Scientist: The site on this EthD family reductase puts exposed hydrophobic side chains beside two glutamates and a stretch of strand. How does a nanobody cover the oily part while accommodating the charges and polar backbone around it?

The target is: MVKIGSFYPNGEGATFDMKYYCEVYVPLLREWFGEALKKVVVDQGIYGGEPDAPPFFRAMGQFYFDTEEEGVSAYFSNLSKMAVERPNFTNITPIIQISQVIVEE

The starting nanobody is: QVQLQESGGGLVQPGGSLRLSCAASGSSIRNYFLGWYRQPPGKQREWVATITHKGLKVYADSVKGRFAISRDNAKNTVYLQMNDLKPEDTAVYYCNAVNSGGQSWGQGTQVTVSS

This is the structural model for those sequences.
């Protein structure tokens, strides 16, 4: 199983519309990625690992696929559509990472 | 950033073959995801194929089994071998390179499949 992680760094002036992301953007990704997309986890940052630390990421979107081929195909076939949609919910440039899931319980 | 220049387009009959090349300059392609996109007449640009920096190749369903993407890091070039061409493959073909700095695009090369 492979995960494509989308991580939206927190910072001054950063904006993130979680309602649009969950209600509009994620459904679009489900439509575009189709049956290749097996699981979605969306996280909202609360705070960092220290008492006074703000969250390092405003939001995280985690998108799961059975294989690297399916994940990479889904991502690149929809790269332009995702780029068009991103200004509708954030001014943050996400950090993208493709990861192999080693443990899932 | 990387600059990209496509070549190898042209007029070909249905069932024919073409090989597209995309020469990169300004940076090594070694650390890029490389791809081909196409824009058919009157339609939006669509994804054709991608090859990762590790050599994983993925294709749109419409071209699987007919097209082959490859890369030559020593020549700083990405290729698209197009076989069994059909009239619906007629499009401007664009080379694309992606890294942490964003996307780079070539200017495109015309492929026309007509009898």
């Amino acid at each position: 199983m492979v995960k494509i992680g989308s991580f939206y760094p927190n910072g001054e002036g950063a904006t993130f519309d979680m309602k649009y992301y969950c209600e509009v953007y994620v459904p679009l990704l489900r439509e575009w990625f189709g049956e290749a997309l097996k699981k979605v986890v969306v996280d909202q940052g609360i705070y960092g690992g220290e008492p006074d630390a703000p969250p390092f990421f405003r939001a995280m979107g985690q998108f799961y696929f059975d294989t690297e081929e399916e994940g990479v195909s889904a991502y690149f076939s929809n790269l332009s559509k995702m780029a068009v949609e991103r200004p509708n919910f954030t001014n943050i440039t996400p950090i993208i990472q493709i990861s192999q899931v080693i443990v899932e319980e | 950033q990387v600059q990209l220049q496509e070549s190898g387009g042209g007029l070909v009959q249905p069932g024919g073959s073409l090989r597209l090349s995309c020469a990169a300059s300004g940076s090594s392609i070694r650390n890029y995801f490389l791809g081909w996109y196409r824009q058919p007449p009157g339609k939006q640009r669509e994804w054709v194929a991608t090859i990762t920096h590790k050599g994983l190749k993925v294709y749109a369903d419409s071209v699987k089994g007919r097209f082959a993407i490859s890369r030559d890091n020593a020549k700083n070039t990405v290729y698209l071998q197009m076989n069994d061409l059909k009239p619906e493959d007629t499009a401007v073909y664009y080379c694309n390179a992606v890294n942490s700095g964003g996307q780079s695009w070539g200017q495109g090369t015309q492929v026309t499949v007509s009898s």

Colleague: All the structures and binding changes here are computed predictions, not observations. Numbering runs sequentially along each chain, with no antibody scheme. At the start, binder F33, W47, T50 and V98 surround target F76, whose backbone takes a hydrogen bond from binder Y37. In CDR2, L56 lies against target E68, E69 and V72, and V58 against target E69, V72 and S73. In CDR3, Q103 meets target L79.

Scientist: What does T50S+L56D do in the binder's CDR2?

Colleague: It is expected to hurt badly. The mutant has no reliable bound structure, so contacts cannot explain this. Plausibly, serine offers target F76 less surface, while aspartate brings negative charge toward target E68 and E69.

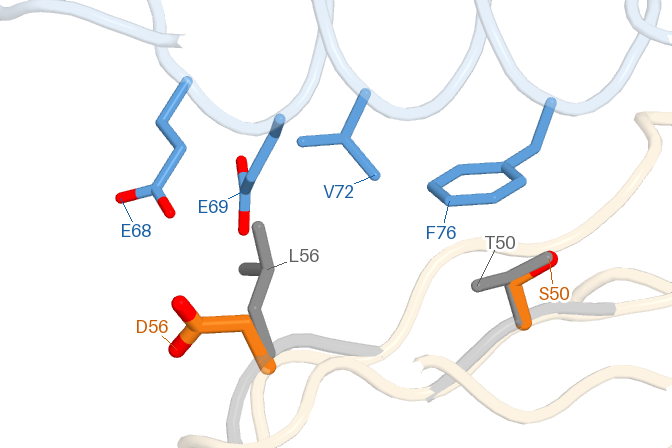
L56D and T50S laid onto the earlier design's pose near target E68, E69, V72 and F76, with old side chains gray, new ones orange and target residues blue. Only one of the repeated predictions is pictured each time, with dashes for its possible hydrogen bonds; the discussion ignores those that don't recur across predictions.

Scientist: And F33L+L56Q, also on the starting design?

Colleague: That comes out far behind in the prediction, again without a dependable placement. The binder gives up an aromatic ring beside target F76 and a hydrophobic side chain beside target V72. Either loss could matter.

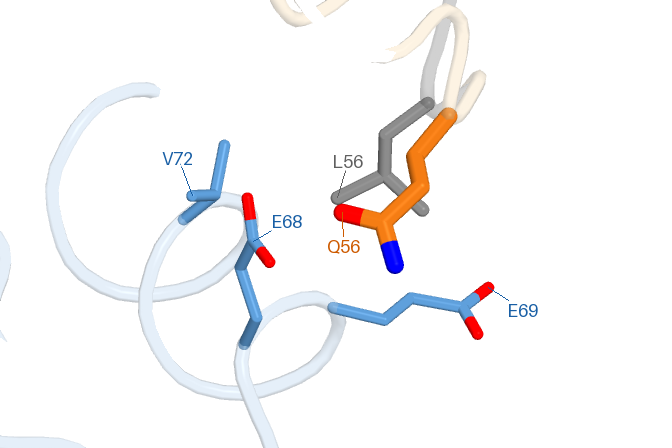
L56Q near target E68, E69 and V72.

Scientist: How about L56K+G101Y?

Colleague: This pair is expected to help, and the mutant becomes the best design so far. Lysine loses leucine's contact with target V72 but stays against E68 and E69, where positive charge should be welcome. Tyrosine reaches target I95, whereas glycine had no steady partner. Binder S100 also gains two hydrogen bonds to the backbone of target I96, and binder T50 picks up target V72. The two substitutions cannot be credited separately.

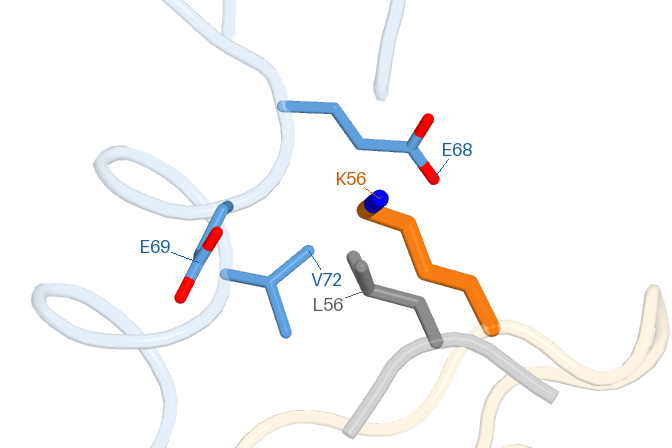
L56K beside target E68, E69 and V72.

Scientist: Building on that, what about S28D+K57L+V98F?

Colleague: It comes out about level in the prediction and is not kept. Valine at binder position 98 touched only target F76, while phenylalanine also reaches Y75, L79 and I96. However, binder T50 loses target F76, Y101 loses target I95, and S100 loses its backbone-to-backbone bond with target I96 while gaining contact with I95. Gains and losses may cancel. Binder positions 28 and 57 make no steady contact before or after.

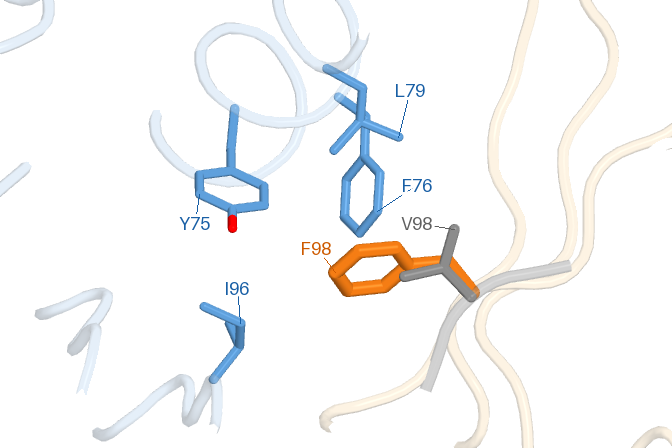
V98F among target Y75, F76, L79 and I96.

Scientist: What happens with K56L+Y101L?

Colleague: The mutant falls behind in the prediction. Binder L56 touches target E68 and V72 but has no charge to complement the glutamates, and L101 fails to hold target I95. Both bonds from binder S100 to target I96 disappear, suggesting that the tyrosine helps position this loop.

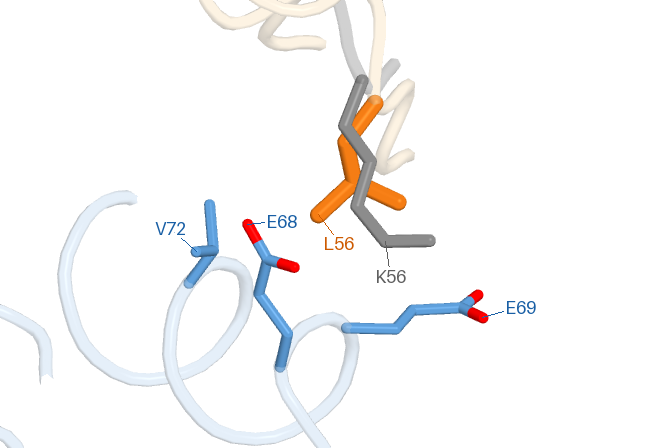
K56L beside target E68, E69 and V72.

Scientist: And V58L+V98P?

Colleague: Those are expected to hurt greatly, and no convincing complex emerges. Leucine may fit poorly where valine met target E69, V72 and S73. Proline, lacking a backbone NH, may distort the binder next to target F76.

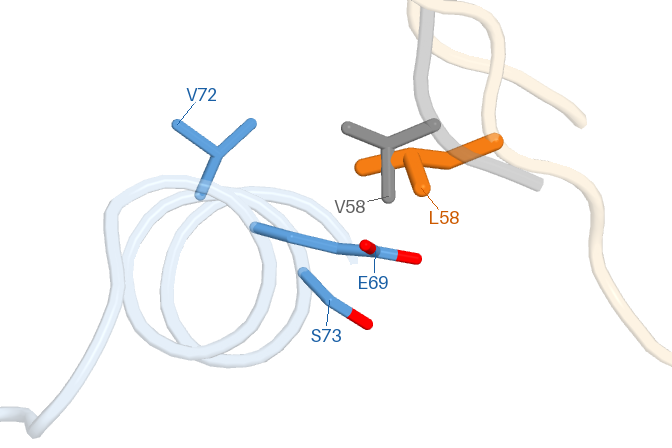
V58L near target E69, V72 and S73.

Scientist: What of N96V+S100T in CDR3?

Colleague: It comes out behind in the prediction. Binder N96 only grazed target L79, and valine finds no steady partner. Threonine at binder position 100 rests on target I95 instead of making serine's two bonds to I96. Its extra methyl may disturb the local geometry, even though the hydroxyl remains.

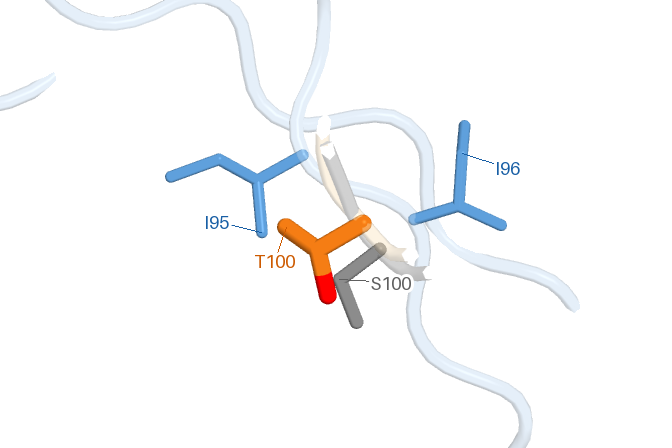
S100T beside target I95 and I96.

Scientist: How does T52Y+V98T fare?

Colleague: It is expected to hurt. Binder T52 only brushed target E68, whereas tyrosine hydrogen-bonds to it and touches V72. Binder K56 and K64 also gain salt bridges to target E68 and E69, respectively. Against that, binder T50, K56 and V58 each lose a contact, and T98 brings a hydroxyl to where valine met target F76. Those costs may outweigh the new polar bonds, though the contacts do not settle it.

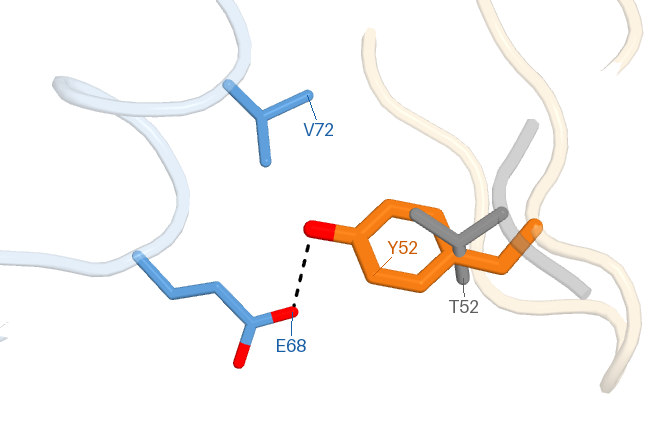
T52Y beside target E68 and V72.

Scientist: Suppose the substitutions are T50N+Y101R.

Colleague: The prediction puts that mutant far behind, with no trustworthy binding arrangement. Binder T50 lay against target V72 and F76, and Y101 against target I95. An amide and a charged group probably suit those nonpolar partners less well.

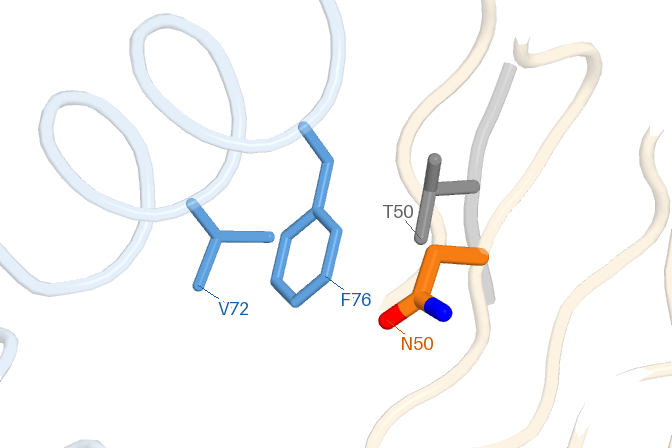
T50N near target V72 and F76.

Scientist: What about T50V+V58H+S100L?

Colleague: Together they are expected to hurt. Binder V50 keeps target F76 but loses V72, while H58 trades target S73 for E68 and hydrogen-bonds to E69. Binder L100 leans on target I95, but serine's bonds to I96 vanish, and binder Y101 loses I95. Again, added polar bonds at the glutamates apparently fail to cover losses elsewhere.

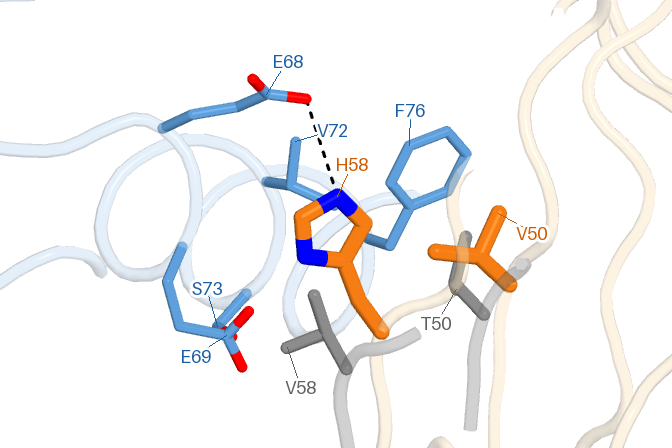
V58H and T50V with target E68, E69, V72, S73 and F76.

Scientist: And Y32N+H53T+V98F?

Colleague: This mutant comes out far ahead in the prediction and becomes the best design so far, retaining K56 and Y101. Binder F98 extends valine's contact with target F76 to Y75, L79 and I96, this time with the S100 bonds and Y101 contact intact. The ring plausibly ties the target's helix and strand into one hydrophobic patch. Binder positions 32 and 53 have no steady target contact in either form. Since V98F came out level with different companions, Y32N and H53T may act indirectly, or the earlier companions may have masked a benefit.

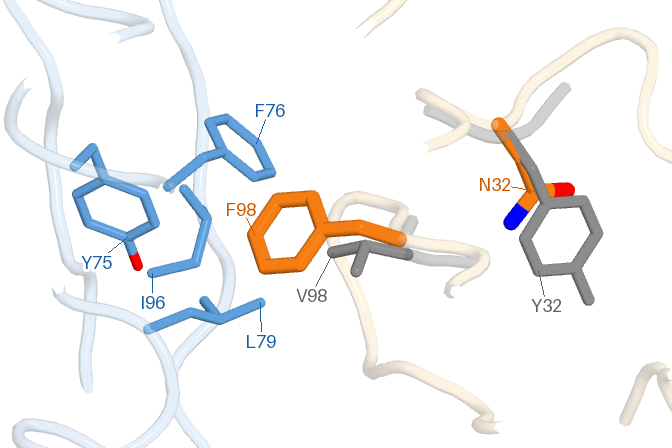
V98F and Y32N, with target Y75, F76, L79 and I96.

Scientist: From that design, what does F98V+Q103P do?

Colleague: It is expected to hurt. Valine touches only target F76, giving up Y75, L79 and I96, while proline preserves glutamine's contact with target L79. That points toward the lost ring, although proline could carry a backbone cost of its own.

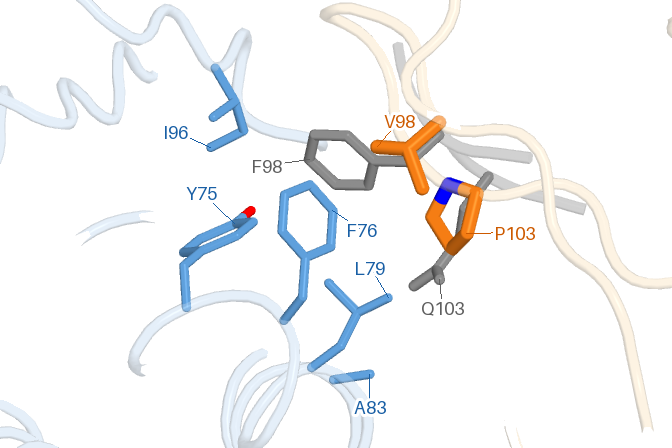
F98V and Q103P with target Y75, F76, L79, A83 and I96.

Scientist: How about T52R+V58H+F98D?

Colleague: It lands far behind in the prediction, without a credible docked structure. Aspartate would put a charge in the hydrophobic patch that binder F98 covered, where shedding its water should be costly. Arginine near target E68 and histidine near target E69 also add bulk, so the blame may be shared.

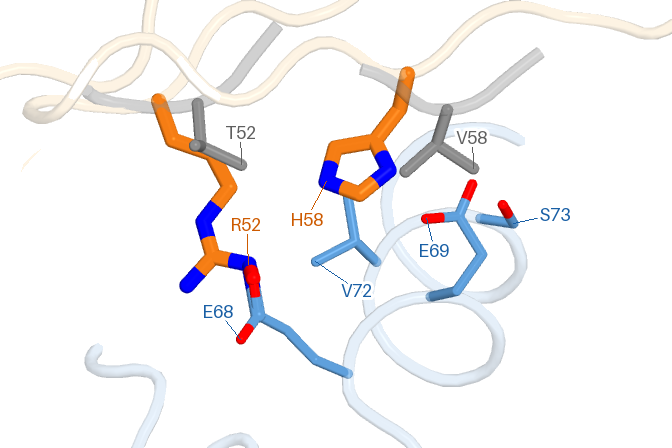
V58H and T52R near target E68, E69, V72 and S73.

Scientist: What follows from K56L+F98V+Y101G?

Colleague: Restoring these starting residues is expected to hurt a great deal. Leucine still touches target E68 and E69 but lacks lysine's charge, valine reaches only target F76, and glycine lets go of target I95. Binder S100 loses its bonds to target I96, and binder F33 loses target I98. Y32N and H53T remain, so they alone cannot sustain the predicted gain.

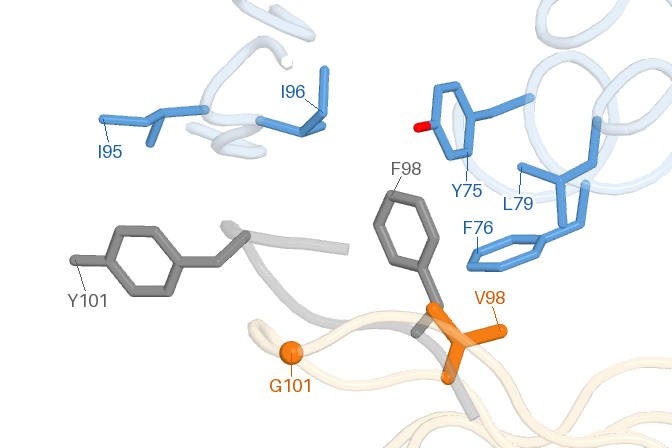
F98V and Y101G with target Y75, F76, L79, I95 and I96.

Scientist: And F98L+S100Y?

Colleague: That comes out far behind in the prediction. Leucine keeps only target F76 of the ring's partners, suggesting that shape and reach matter as well as hydrophobicity. Binder Y100 exchanges serine's bonds to target I96 for contact with target I95, which binder Y101 loses.

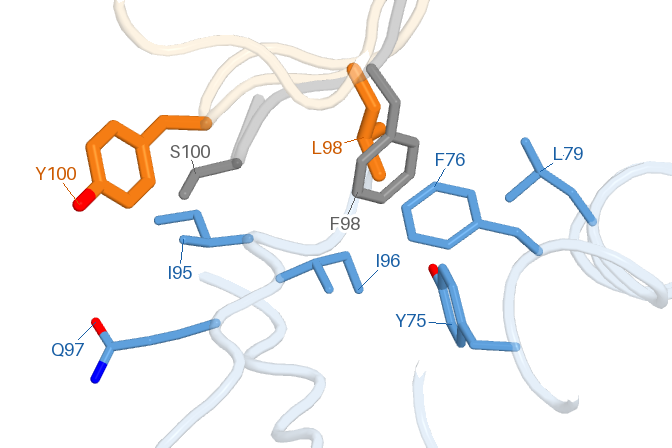
F98L and S100Y with target Y75, F76, L79, I95, I96 and Q97.

Scientist: What does F33W+F98D give?

Colleague: It is expected to hurt severely, and the binder cannot be placed with confidence. Tryptophan may be too large where binder F33 met target F76 and I98, and aspartate again brings charge to a nonpolar patch. Neither effect is isolated.

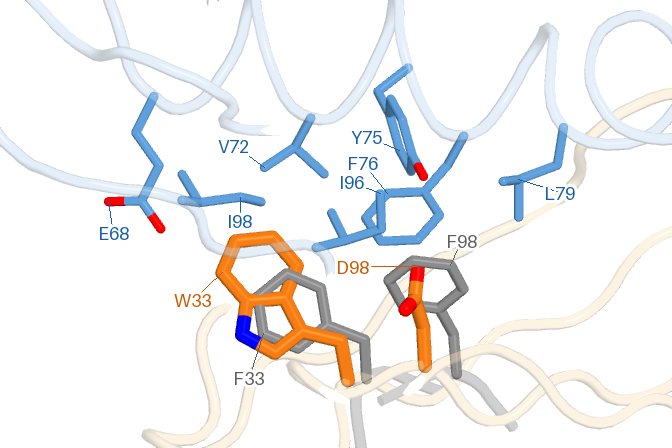
F33W and F98D near target V72, Y75, F76, L79, I96 and I98.

Scientist: How does K56E+S100M+Y101H compare?

Colleague: It falls far behind in the prediction. Where lysine lay against both target glutamates, binder E56 only skims E68, consistent with charge repulsion. Binder M100 touches target I95 and keeps the backbone-to-backbone bond to I96, but lacks serine's additional bond. Binder H101 loses target I95 and merely grazes T93.

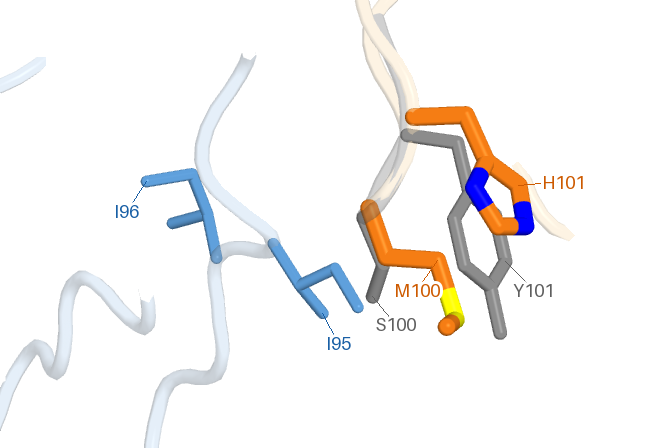
S100M and Y101H beside target I95 and I96.

Scientist: Which design is best overall?

Colleague: The one carrying Y32N+H53T+L56K+V98F+G101Y. It comes out far ahead of the start in the prediction, with a confidently modelled interface.

Its sequence is: QVQLQESGGGLVQPGGSLRLSCAASGSSIRNNFLGWYRQPPGKQREWVATITTKGKKVYADSVKGRFAISRDNAKNTVYLQMNDLKPEDTAVYYCNAFNSYGQSWGQGTQVTVSS

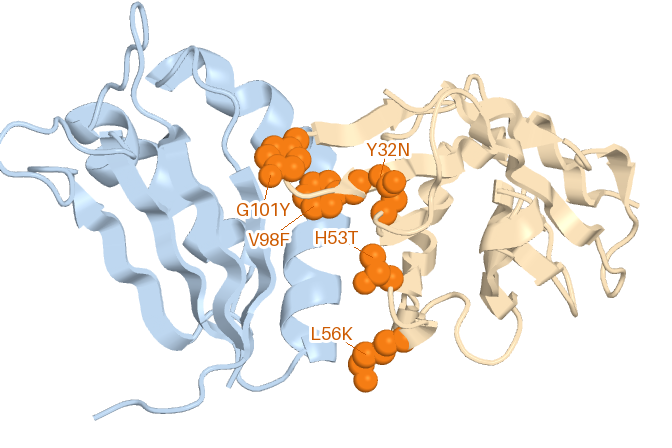
The whole final complex, with the target pale blue, the binder pale orange and side chains that differ from the start as orange spheres.

Scientist: So what does this target want from a binder?

Colleague: The predictions favor a hydrophobic surround for target F76, made of binder F33, W47 and F98, with Y37 bonding to its backbone. Phenylalanine at binder position 98 also spans target Y75, L79 and I96, which valine and leucine do not. Along the strand, they favor a small serine at binder position 100 for bonding to the backbone of target I96, and tyrosine at 101 against target I95. At the acidic end, they favor binder K56 beside target E68 and E69, with K64 forming a salt bridge to E69, and compact binder T50 and V58 against target V72.

Because the substitutions came in groups, these preferences are inferences. The predictions argue against acidic residues at binder positions 56 and 98, larger side chains at 100, and extra polar bonds bought at the expense of hydrophobic packing or the bonds to the target's strand.